# Shaping a nanobody against a bacterial cupin

Target, a cupin from Alphaproteobacteria: MNTDAFQKAAEAEGYKIDEPNSLSPNKHNAEHTHPFDAMVMVLEGEITIGCAGEDTTYGPGDSCTMAAETPHTETVGSEGVTLLVARR

Starting nanobody: EVQLVESGGGLVQPGGSLRLSCTTSTSLLSINVMGWYRQAPGKQRELVASIFITGRIYYADSMKGRFTISRDNARNTVFLEMNNLTTEDTAVYYCNARFLGNIFDITEYWGQGTQVTVSS

Modelled complex:
């Protein structure tokens, strides 16, 4: 998986890139927020993020940006998900 | 509380090999990321390798294919096989377990560390 474009974009916008992490298969996280801006790229598996009544499923190579204090839900695919994350 | 116990460190000559072990007090199947980190004197702790709940493995670029992470789920043990060691690999090696509730809800546990010394 080539992450160069994601990392370059994140650094250009002042994000700090975290170490990759993984969420458990089939995990559902109820609506929550975070106090920082985030960028996320899926490295392996799938995650569905629900925001403003719309669900979007992200797979390997897909990325998204979430502004601080944006309510969202998370539903992890049956094989889990591995993510590269940046925050500011 | 989760306990992590490292073992396998010691003194080894340049070019030598060591196998580190980390035994956890809970099932590896419940841990989102197991990792090996190291800290040399006067330096910041750095990631060496990780194994994710998905089965994906990640190595820090500086390890250059000399290190192998693996796990034995039946024994709740993660290993780091280190080959072709140099004096630059001298450090305290730490086992790390991360549990994730959501992408940003992380709880970490650390072992006490095991010393690896590479010296002629």
């Amino acid at each position: 998986m080539n992450t160069d474009a994601f990392q370059k974009a994140a650094e250009a916008e002042g994000y700090k890139i975290d170490e990759p992490n993984s969420l458990s298969p089939n995990k559902h996280n109820a609506e929550h927020t975070h106090p920082f801006d985030a960028m996320v790229m899926v490295l392996e598996g799938e995650i569905t993020i629900g925001c403003a009544g719309e669900d979007t499923t992200y797979g390997p190579g897909d990325s998204c940006t979430m502004a601080a204090e944006t309510p969202h839900t998370e539903t992890v695919g049956s094989e889990g998900v591995t993510l590269l994350v940046a925050r500011r | 509380e989760v306990q992590l116990v490292e073992s396998g460190g010691g003194l080894v000559q340049p070019g030598g090999s060591l196998r580190l072990s980390c035994t956890t007090s809970t099932s590896l199947l419940s841990i989102n990321v197991m990792g090996w980190y190291r800290q040399a004197p006067g330096k910041q702790r750095e990631l060496v390798a990780s194994i994710f709940i998905t089965g994906r493995i990640y190595y820090a670029d500086s390890m250059k294919g000399r290190f192998t992470i693996s796990r034995d789920n039946a024994r709740n043990t993660v290993f780091l096989e280190m080959n072709n060691l140099t004096t630059e690999d001298t450090a305290v090696y730490y086992c790390n377990a991360r549990f994730l509730g959501n992408i940003f809800d992380i709880t970490e546990y650390w072992g006490q560390g095991t010393q690896v010394t590479v010296s002629s």

The site spans the target's strands and adjoining loops. The nanobody's CDR1 lies near target Asn21, Ser22 and Ser24, its CDR2 reaches toward Glu44 and Thr82, and its CDR3 extends to Phe36, Ile47 and Val85. Numbering is sequential along each chain, without an antibody scheme.

All structures and binding outcomes here are computed, not measured. Each candidate carries mutations in the nanobody and is compared with the parent sequence, the best design so far, which stays in place unless a candidate is adopted.

## p.Phe104Gly

Is p.Phe104Gly affinity-enhancing, affinity-reducing or affinity-neutral?

Prediction: Strongly affinity-reducing. In CDR3, Phe104 rests against target His34, Phe36, Ala38, Val85 and Arg87. With glycine, the complex cannot be modelled reliably, suggesting that the ring anchors the loop on this largely nonpolar patch.

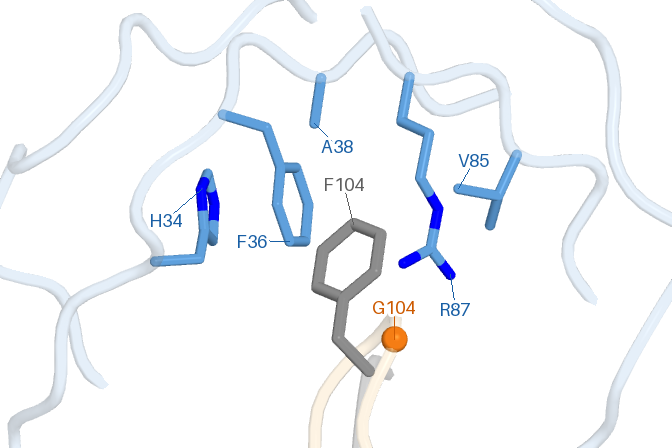
p.Phe104Gly overlaid on the parent's pose, with the old side chain gray, the new residue orange, and target residues including Phe36 and Val85 blue. Each close-up shows one of several predicted models, with close polar atoms joined by dashes; only those that persist from model to model count as bonds in the text.

## p.Phe52Leu + p.Thr54Ser + p.Tyr58Phe

Will p.Phe52Leu + p.Thr54Ser + p.Tyr58Phe bind the target worse?

Prediction: Yes, worse. In CDR2, Leu52 keeps target Asn21 and Ser22 but lets go of Pro20 and Thr82, which Phe58 now touches. Ser54 loses threonine's hydrogen bond to target Thr82 and its packing on Gly80 and Val81. That loss may matter, but no mutation is isolated.

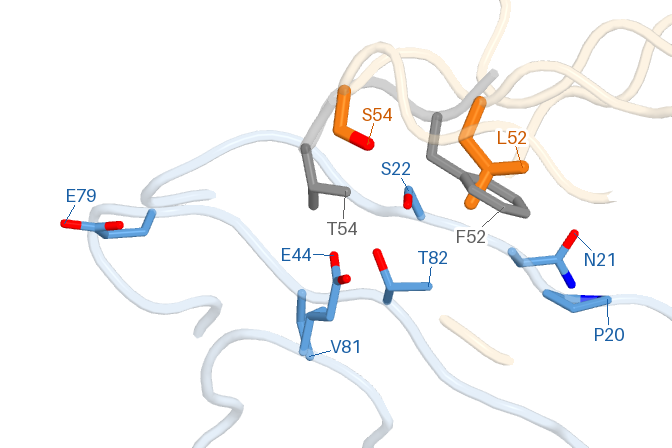
p.Phe52Leu and p.Thr54Ser near target Asn21, Ser22 and Thr82.

## p.Phe52Thr

Which label fits p.Phe52Thr: beneficial, detrimental or neutral?

Prediction: Beneficial. Phenylalanine spans target Pro20, Asn21, Ser22 and Thr82, whereas threonine touches only Ser22. Binder Thr54 and Tyr58 gain contacts with target Pro25 and Thr82, respectively, so a compact residue may let CDR2 settle better. This candidate becomes the parent sequence.

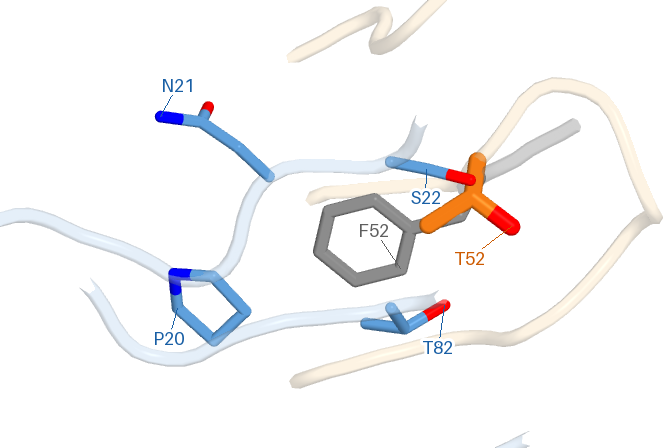
p.Phe52Thr beside target Pro20, Asn21, Ser22 and Thr82.

## p.Thr52Asn

Does p.Thr52Asn favour or disfavour binding?

Prediction: It disfavours binding. Asparagine keeps the contact with target Ser22 and adds hydrogen bonds to Ser22 and Thr82, so the contacts do not explain the decline. Perhaps those bonds fail to repay the cost of stripping water from the amide.

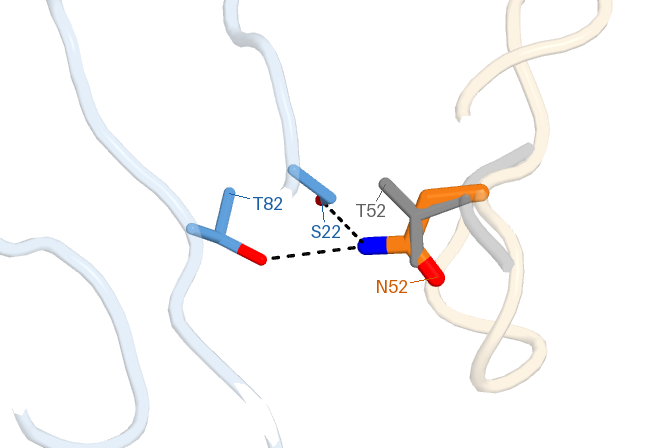
p.Thr52Asn with target Ser22 and Thr82.

## p.Leu100Tyr

Does p.Leu100Tyr enhance affinity, reduce it or leave it unchanged?

Prediction: It reduces affinity sharply. Both side chains at this CDR3 position lie against target Asn21 and Leu23. Elsewhere, binder Val33 and Leu47 lose contact and Arg98 switches its salt bridge from target Asp18 to Glu19. The larger ring may shift the interface, though the contacts give no clear cause.

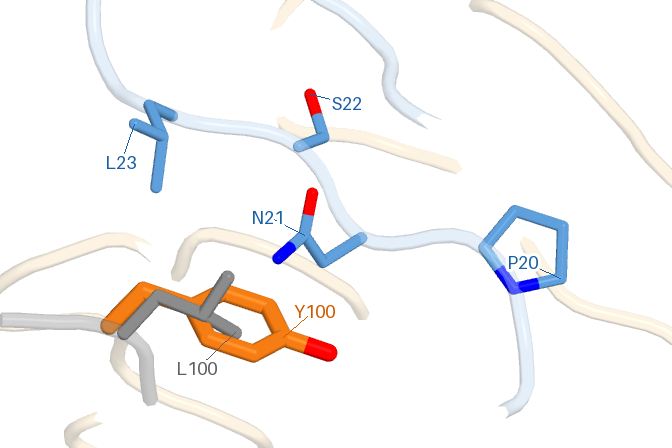
p.Leu100Tyr near target Asn21 and Leu23.

## p.Leu100Gly + p.Gly101Ser + p.Ile103Leu

Is p.Leu100Gly + p.Gly101Ser + p.Ile103Leu going to bind worse?

Prediction: Yes, much worse, with no dependable binding pose. In the parent sequence, Leu100 covers target Leu23, the Gly101 backbone bonds to Lys27 and Asn29, and Ile103 nestles among Ile47, Glu74, Leu83 and Val85. Disturbing these together probably unseats CDR3, but their individual shares are unknown.

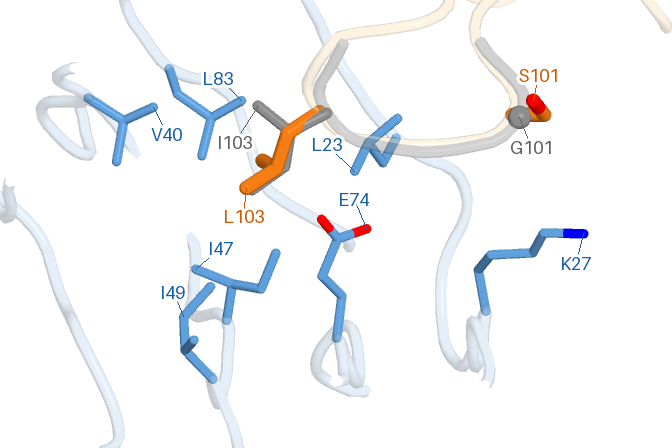
p.Ile103Leu and p.Gly101Ser near target Lys27, Ile47, Glu74 and Leu83.

## p.Asn102Arg

Is p.Asn102Arg beneficial, detrimental or neutral?

Prediction: Beneficial. Like asparagine, arginine in this CDR3 position leans on target Asn29 and His32. Gly101 loses its bond to target Lys27, and Ile103 its contact with Val85. The contacts leave the gain unexplained, although positive charge may suit this acidic target. The mutation joins the parent sequence.

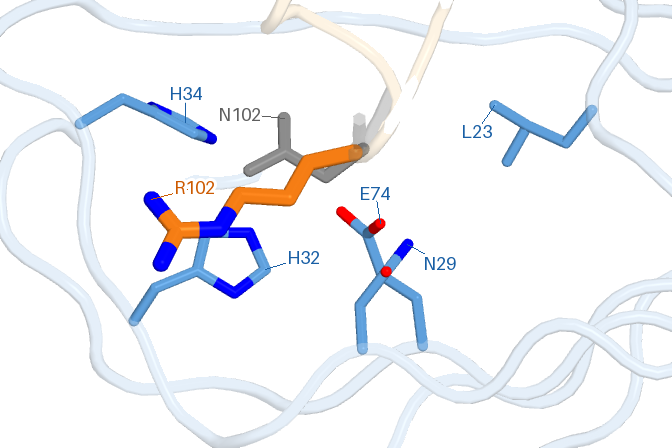
p.Asn102Arg beside target Asn29, His32 and Glu74.

## p.Thr107Asn

Is binding favoured or disfavoured by p.Thr107Asn?

Prediction: Neither. This CDR3 position makes no lasting contact with the target before or after, so exchanging small polar residues probably changes little. Threonine stays.

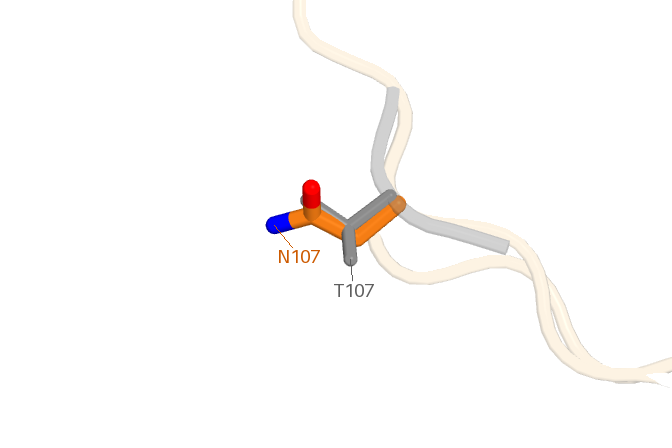
p.Thr107Asn, with no target residue near enough to draw.

## p.Val33Ala + p.Ile53Leu + p.Ile103Met

Is p.Val33Ala + p.Ile53Leu + p.Ile103Met affinity-enhancing, affinity-reducing or affinity-neutral?

Prediction: Strongly affinity-reducing. In CDR1, Ala33 keeps target Asn21 but loses Ser22, while Leu53 in CDR2 firms up a faint contact with Ser24. Met103 still touches target Glu74 but gives up the backbone hydrogen bond to it and the packing on Ile47 and Leu83. Losing that hydrophobic fit is a plausible, unproven cause.

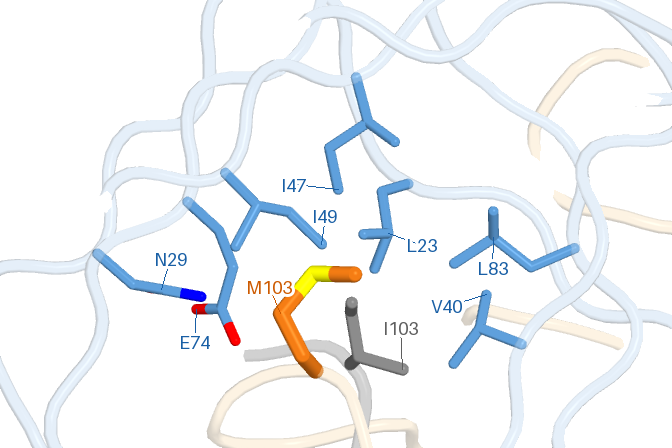
p.Ile103Met near target Ile47, Glu74 and Leu83.

## p.Arg56Lys + p.Arg98Gln + p.Ile103Ser

Will p.Arg56Lys + p.Arg98Gln + p.Ile103Ser bind the target worse?

Prediction: Yes, far worse, and its placement is uncertain. In the parent sequence, Arg56 pairs with target Glu44, Arg98 with Asp18, and Ile103 meets Ile47 and Leu83. Lysine preserves charge, but glutamine removes it and serine offers little nonpolar surface. Several losses may combine.

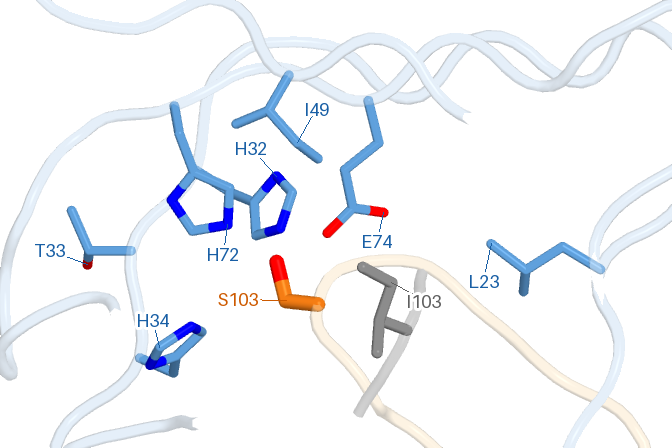
p.Ile103Ser overlaid on the parent's pose, near target Leu23, His32 and Glu74.

## p.Arg56Asn + p.Arg102Ile + p.Phe104Val

Which label fits p.Arg56Asn + p.Arg102Ile + p.Phe104Val: beneficial, detrimental or neutral?

Prediction: Highly detrimental. No trustworthy complex emerges. Asn56 cannot form arginine's salt bridge to target Glu44, Ile102 is nonpolar where arginine met Asn29 and His32, and Val104 is much smaller than the ring covering Phe36 and Val85. The glycine result makes position 104 a suspect, without settling the matter.

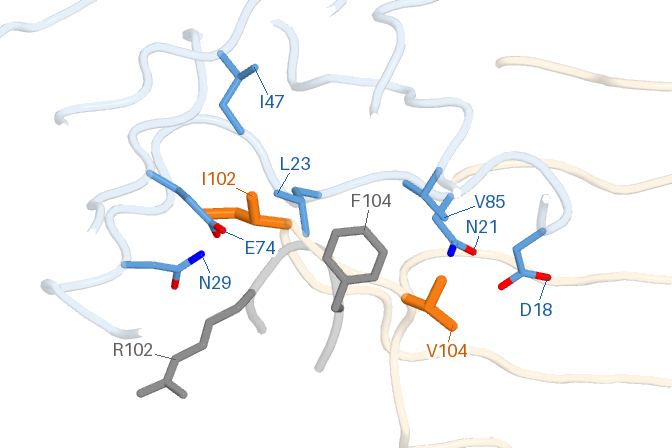
p.Phe104Val and p.Arg102Ile overlaid on the parent's pose, near target Asn29, Glu74 and Val85.

## p.Asn32Asp + p.Arg56Ser + p.Leu100Ala

Does p.Asn32Asp + p.Arg56Ser + p.Leu100Ala favour or disfavour binding?

Prediction: It strongly disfavours binding, leaving the pose unresolved. Asn32 in CDR1 hydrogen-bonds to target Ser24 and the Ser22 backbone, and aspartate lacks its donor group. Ser56 removes the charge facing target Glu44, and Ala100 offers less surface to Leu23. Any of these could contribute.

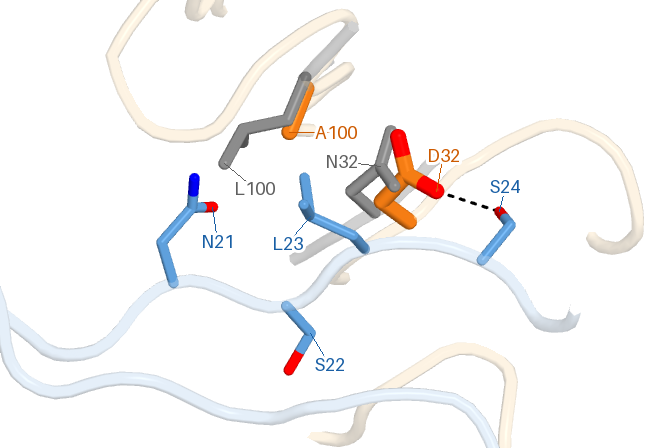
p.Leu100Ala and p.Asn32Asp near target Asn21, Ser22, Leu23 and Ser24.

## p.Phe104Leu

Does p.Phe104Leu enhance affinity, reduce it or leave it unchanged?

Prediction: It reduces affinity. Leucine keeps target Phe36, Ala38 and Val85 and picks up His34, but loses Val40, Ala86 and Arg87. It fares less badly against its parent than glycine did, suggesting that nonpolar bulk helps and a broad ring fills the patch better.

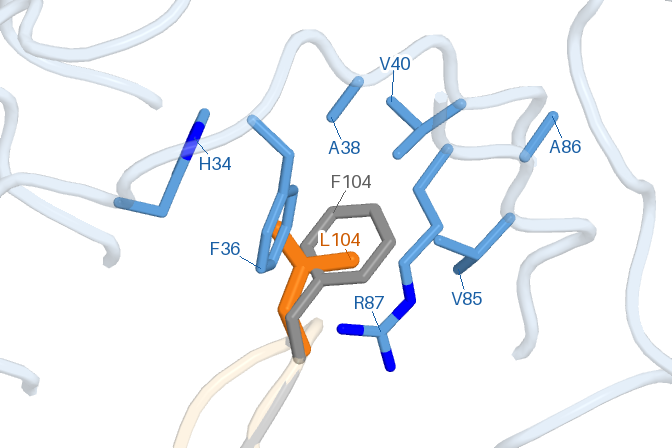
p.Phe104Leu among target Phe36, Ala38, Val85 and Arg87.

## p.Arg98Gly

Is p.Arg98Gly going to bind worse?

Prediction: Yes, much worse. At the base of CDR3, Arg98 forms a salt bridge with target Asp18 and a hydrogen bond with Asn21. Glycine can supply neither side-chain interaction and may loosen the loop, and no convincing pose remains.

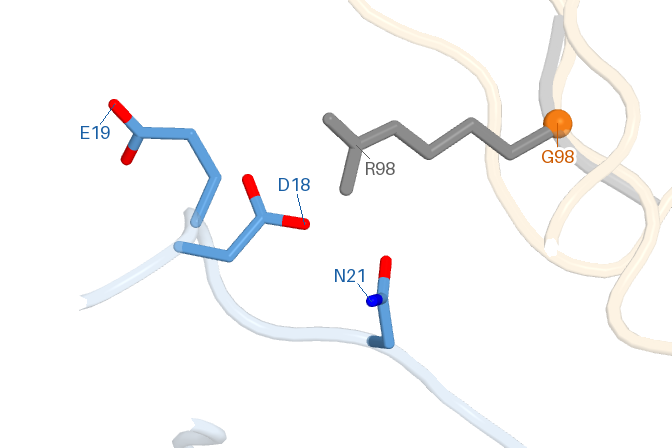
p.Arg98Gly overlaid on the parent's pose, near target Asp18, Glu19 and Asn21.

## p.Gly55Pro + p.Arg56Phe + p.Ile57Glu

Is p.Gly55Pro + p.Arg56Phe + p.Ile57Glu beneficial, detrimental or neutral?

Prediction: Beneficial. In CDR2, Phe56 trades the salt bridge with target Glu44 for packing on Leu43 and Thr82. Pro55 now grazes Glu44, while position 57 stays clear of the target. Binder Thr52 gains a hydrogen bond to target Thr82, though Arg98 loses its pairing with Asp18. Nonpolar packing and a stiffer turn may both help, but the credit belongs to the set, which enters the parent sequence.

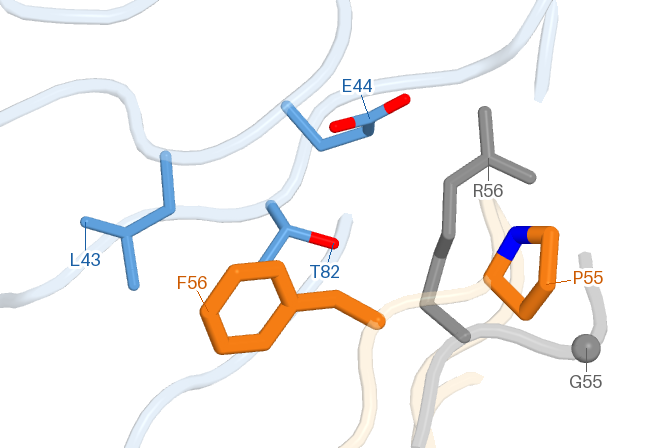
p.Arg56Phe and p.Gly55Pro beside target Leu43, Glu44 and Thr82.

## p.Arg98Lys

Is binding favoured or disfavoured by p.Arg98Lys?

Prediction: Neither. Arginine's hydrogen bond to target Asn21 gives way to fleeting contact with Glu19 and Asn21. Set beside the glycine result, this suggests that length or positive charge matters more than that particular bond. Arginine stays.

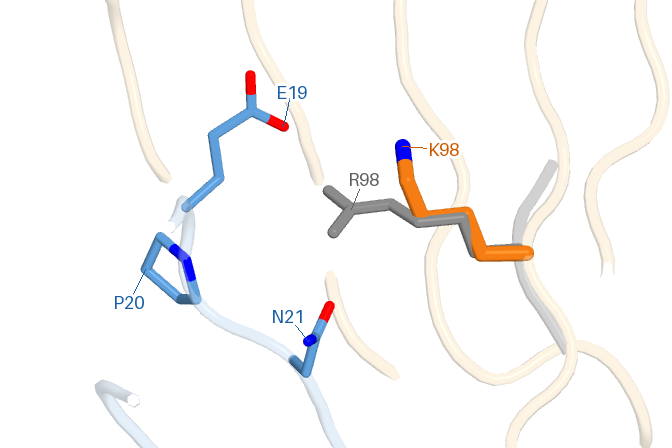
p.Arg98Lys near target Glu19, Pro20 and Asn21.

## p.Thr54Ala

Is p.Thr54Ala affinity-enhancing, affinity-reducing or affinity-neutral?

Prediction: Strongly affinity-reducing. Thr54 fits against target Glu44, Gly80, Val81 and Thr82, hydrogen-bonding to the last. Alanine only brushes Glu44 and Thr82, and binder Asn32 and Ile53 lose backbone bonds to target Ser22. Threonine's hydroxyl and methyl probably work together, consistent with serine's reduced contact earlier.

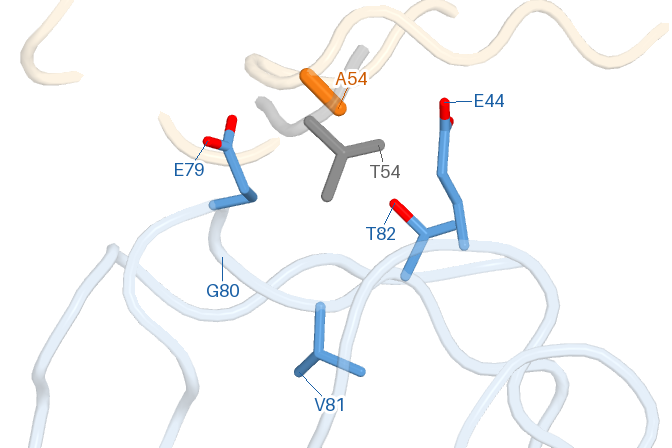
p.Thr54Ala beside target Glu44, Gly80, Val81 and Thr82.

## p.Gly101Glu

Will p.Gly101Glu bind the target worse?

Prediction: No, about equally. The backbone hydrogen bond to target Asn29 survives, and glutamate adds a salt bridge to Lys27. If exposed to water, such a pair may bring little net gain. Glycine stays.

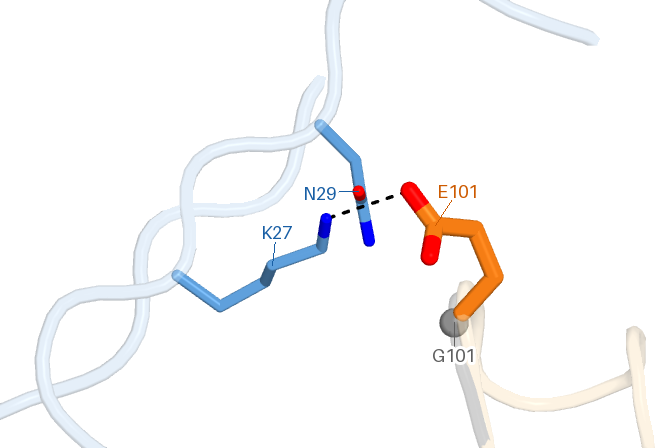
p.Gly101Glu with target Lys27 and Asn29.

## p.Phe56Tyr + p.Arg98Lys + p.Ile106Leu

Which label fits p.Phe56Tyr + p.Arg98Lys + p.Ile106Leu: beneficial, detrimental or neutral?

Prediction: Neutral. Tyr56 preserves the ring's contact with target Leu43 and Thr82. Lys98 swaps the bond to target Asn21 for a salt bridge with Glu19, and Leu106 in CDR3 skims Asn21 as isoleucine does. These conservative mutations appear tolerated together and are not adopted.

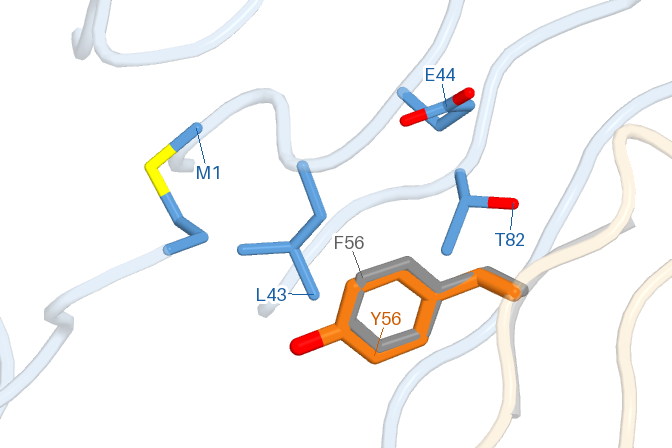
p.Phe56Tyr near target Leu43, Glu44 and Thr82.

## The resulting design

The best design carries p.Phe52Thr + p.Gly55Pro + p.Arg56Phe + p.Ile57Glu + p.Asn102Arg. It is predicted to bind far better than the starting nanobody, with a confidently modelled interface.

Final sequence: EVQLVESGGGLVQPGGSLRLSCTTSTSLLSINVMGWYRQAPGKQRELVASITITPFEYYADSMKGRFTISRDNARNTVFLEMNNLTTEDTAVYYCNARFLGRIFDITEYWGQGTQVTVSS

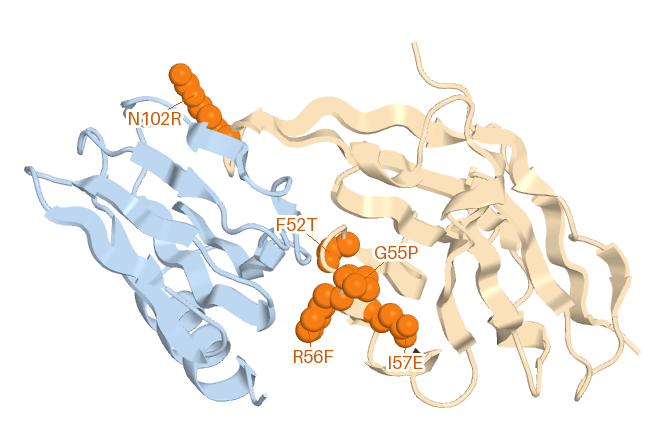
The final complex, with the target pale blue, the binder pale orange and side chains that differ from the start as orange spheres.

## What this target wants from a binder

In CDR3, the predictions favour an aromatic ring at 104 over target Phe36, Ala38 and Val85, and leucine at 100 against Asn21 and Leu23. Isoleucine at 103, beside target Leu83, looks worth keeping, although it is only ever changed in combination. Position 98 suits arginine or lysine, and 102 prefers arginine to asparagine.

In CDR2, they favour compact threonine at 52 by target Ser22, and threonine at 54 for both packing and hydrogen bonding at Thr82. An aromatic residue at 56, facing target Leu43, does well in the company of Pro55 and Glu57. Binder positions 101 and 107 show some latitude.

The predictions argue against shrinking 54 or 104, stripping the side chain from 98, or putting tyrosine at 100. They also caution against adding polar contacts for their own sake, since neither the hydrogen bonds of Asn52 nor the salt bridge of Glu101 improves computed binding.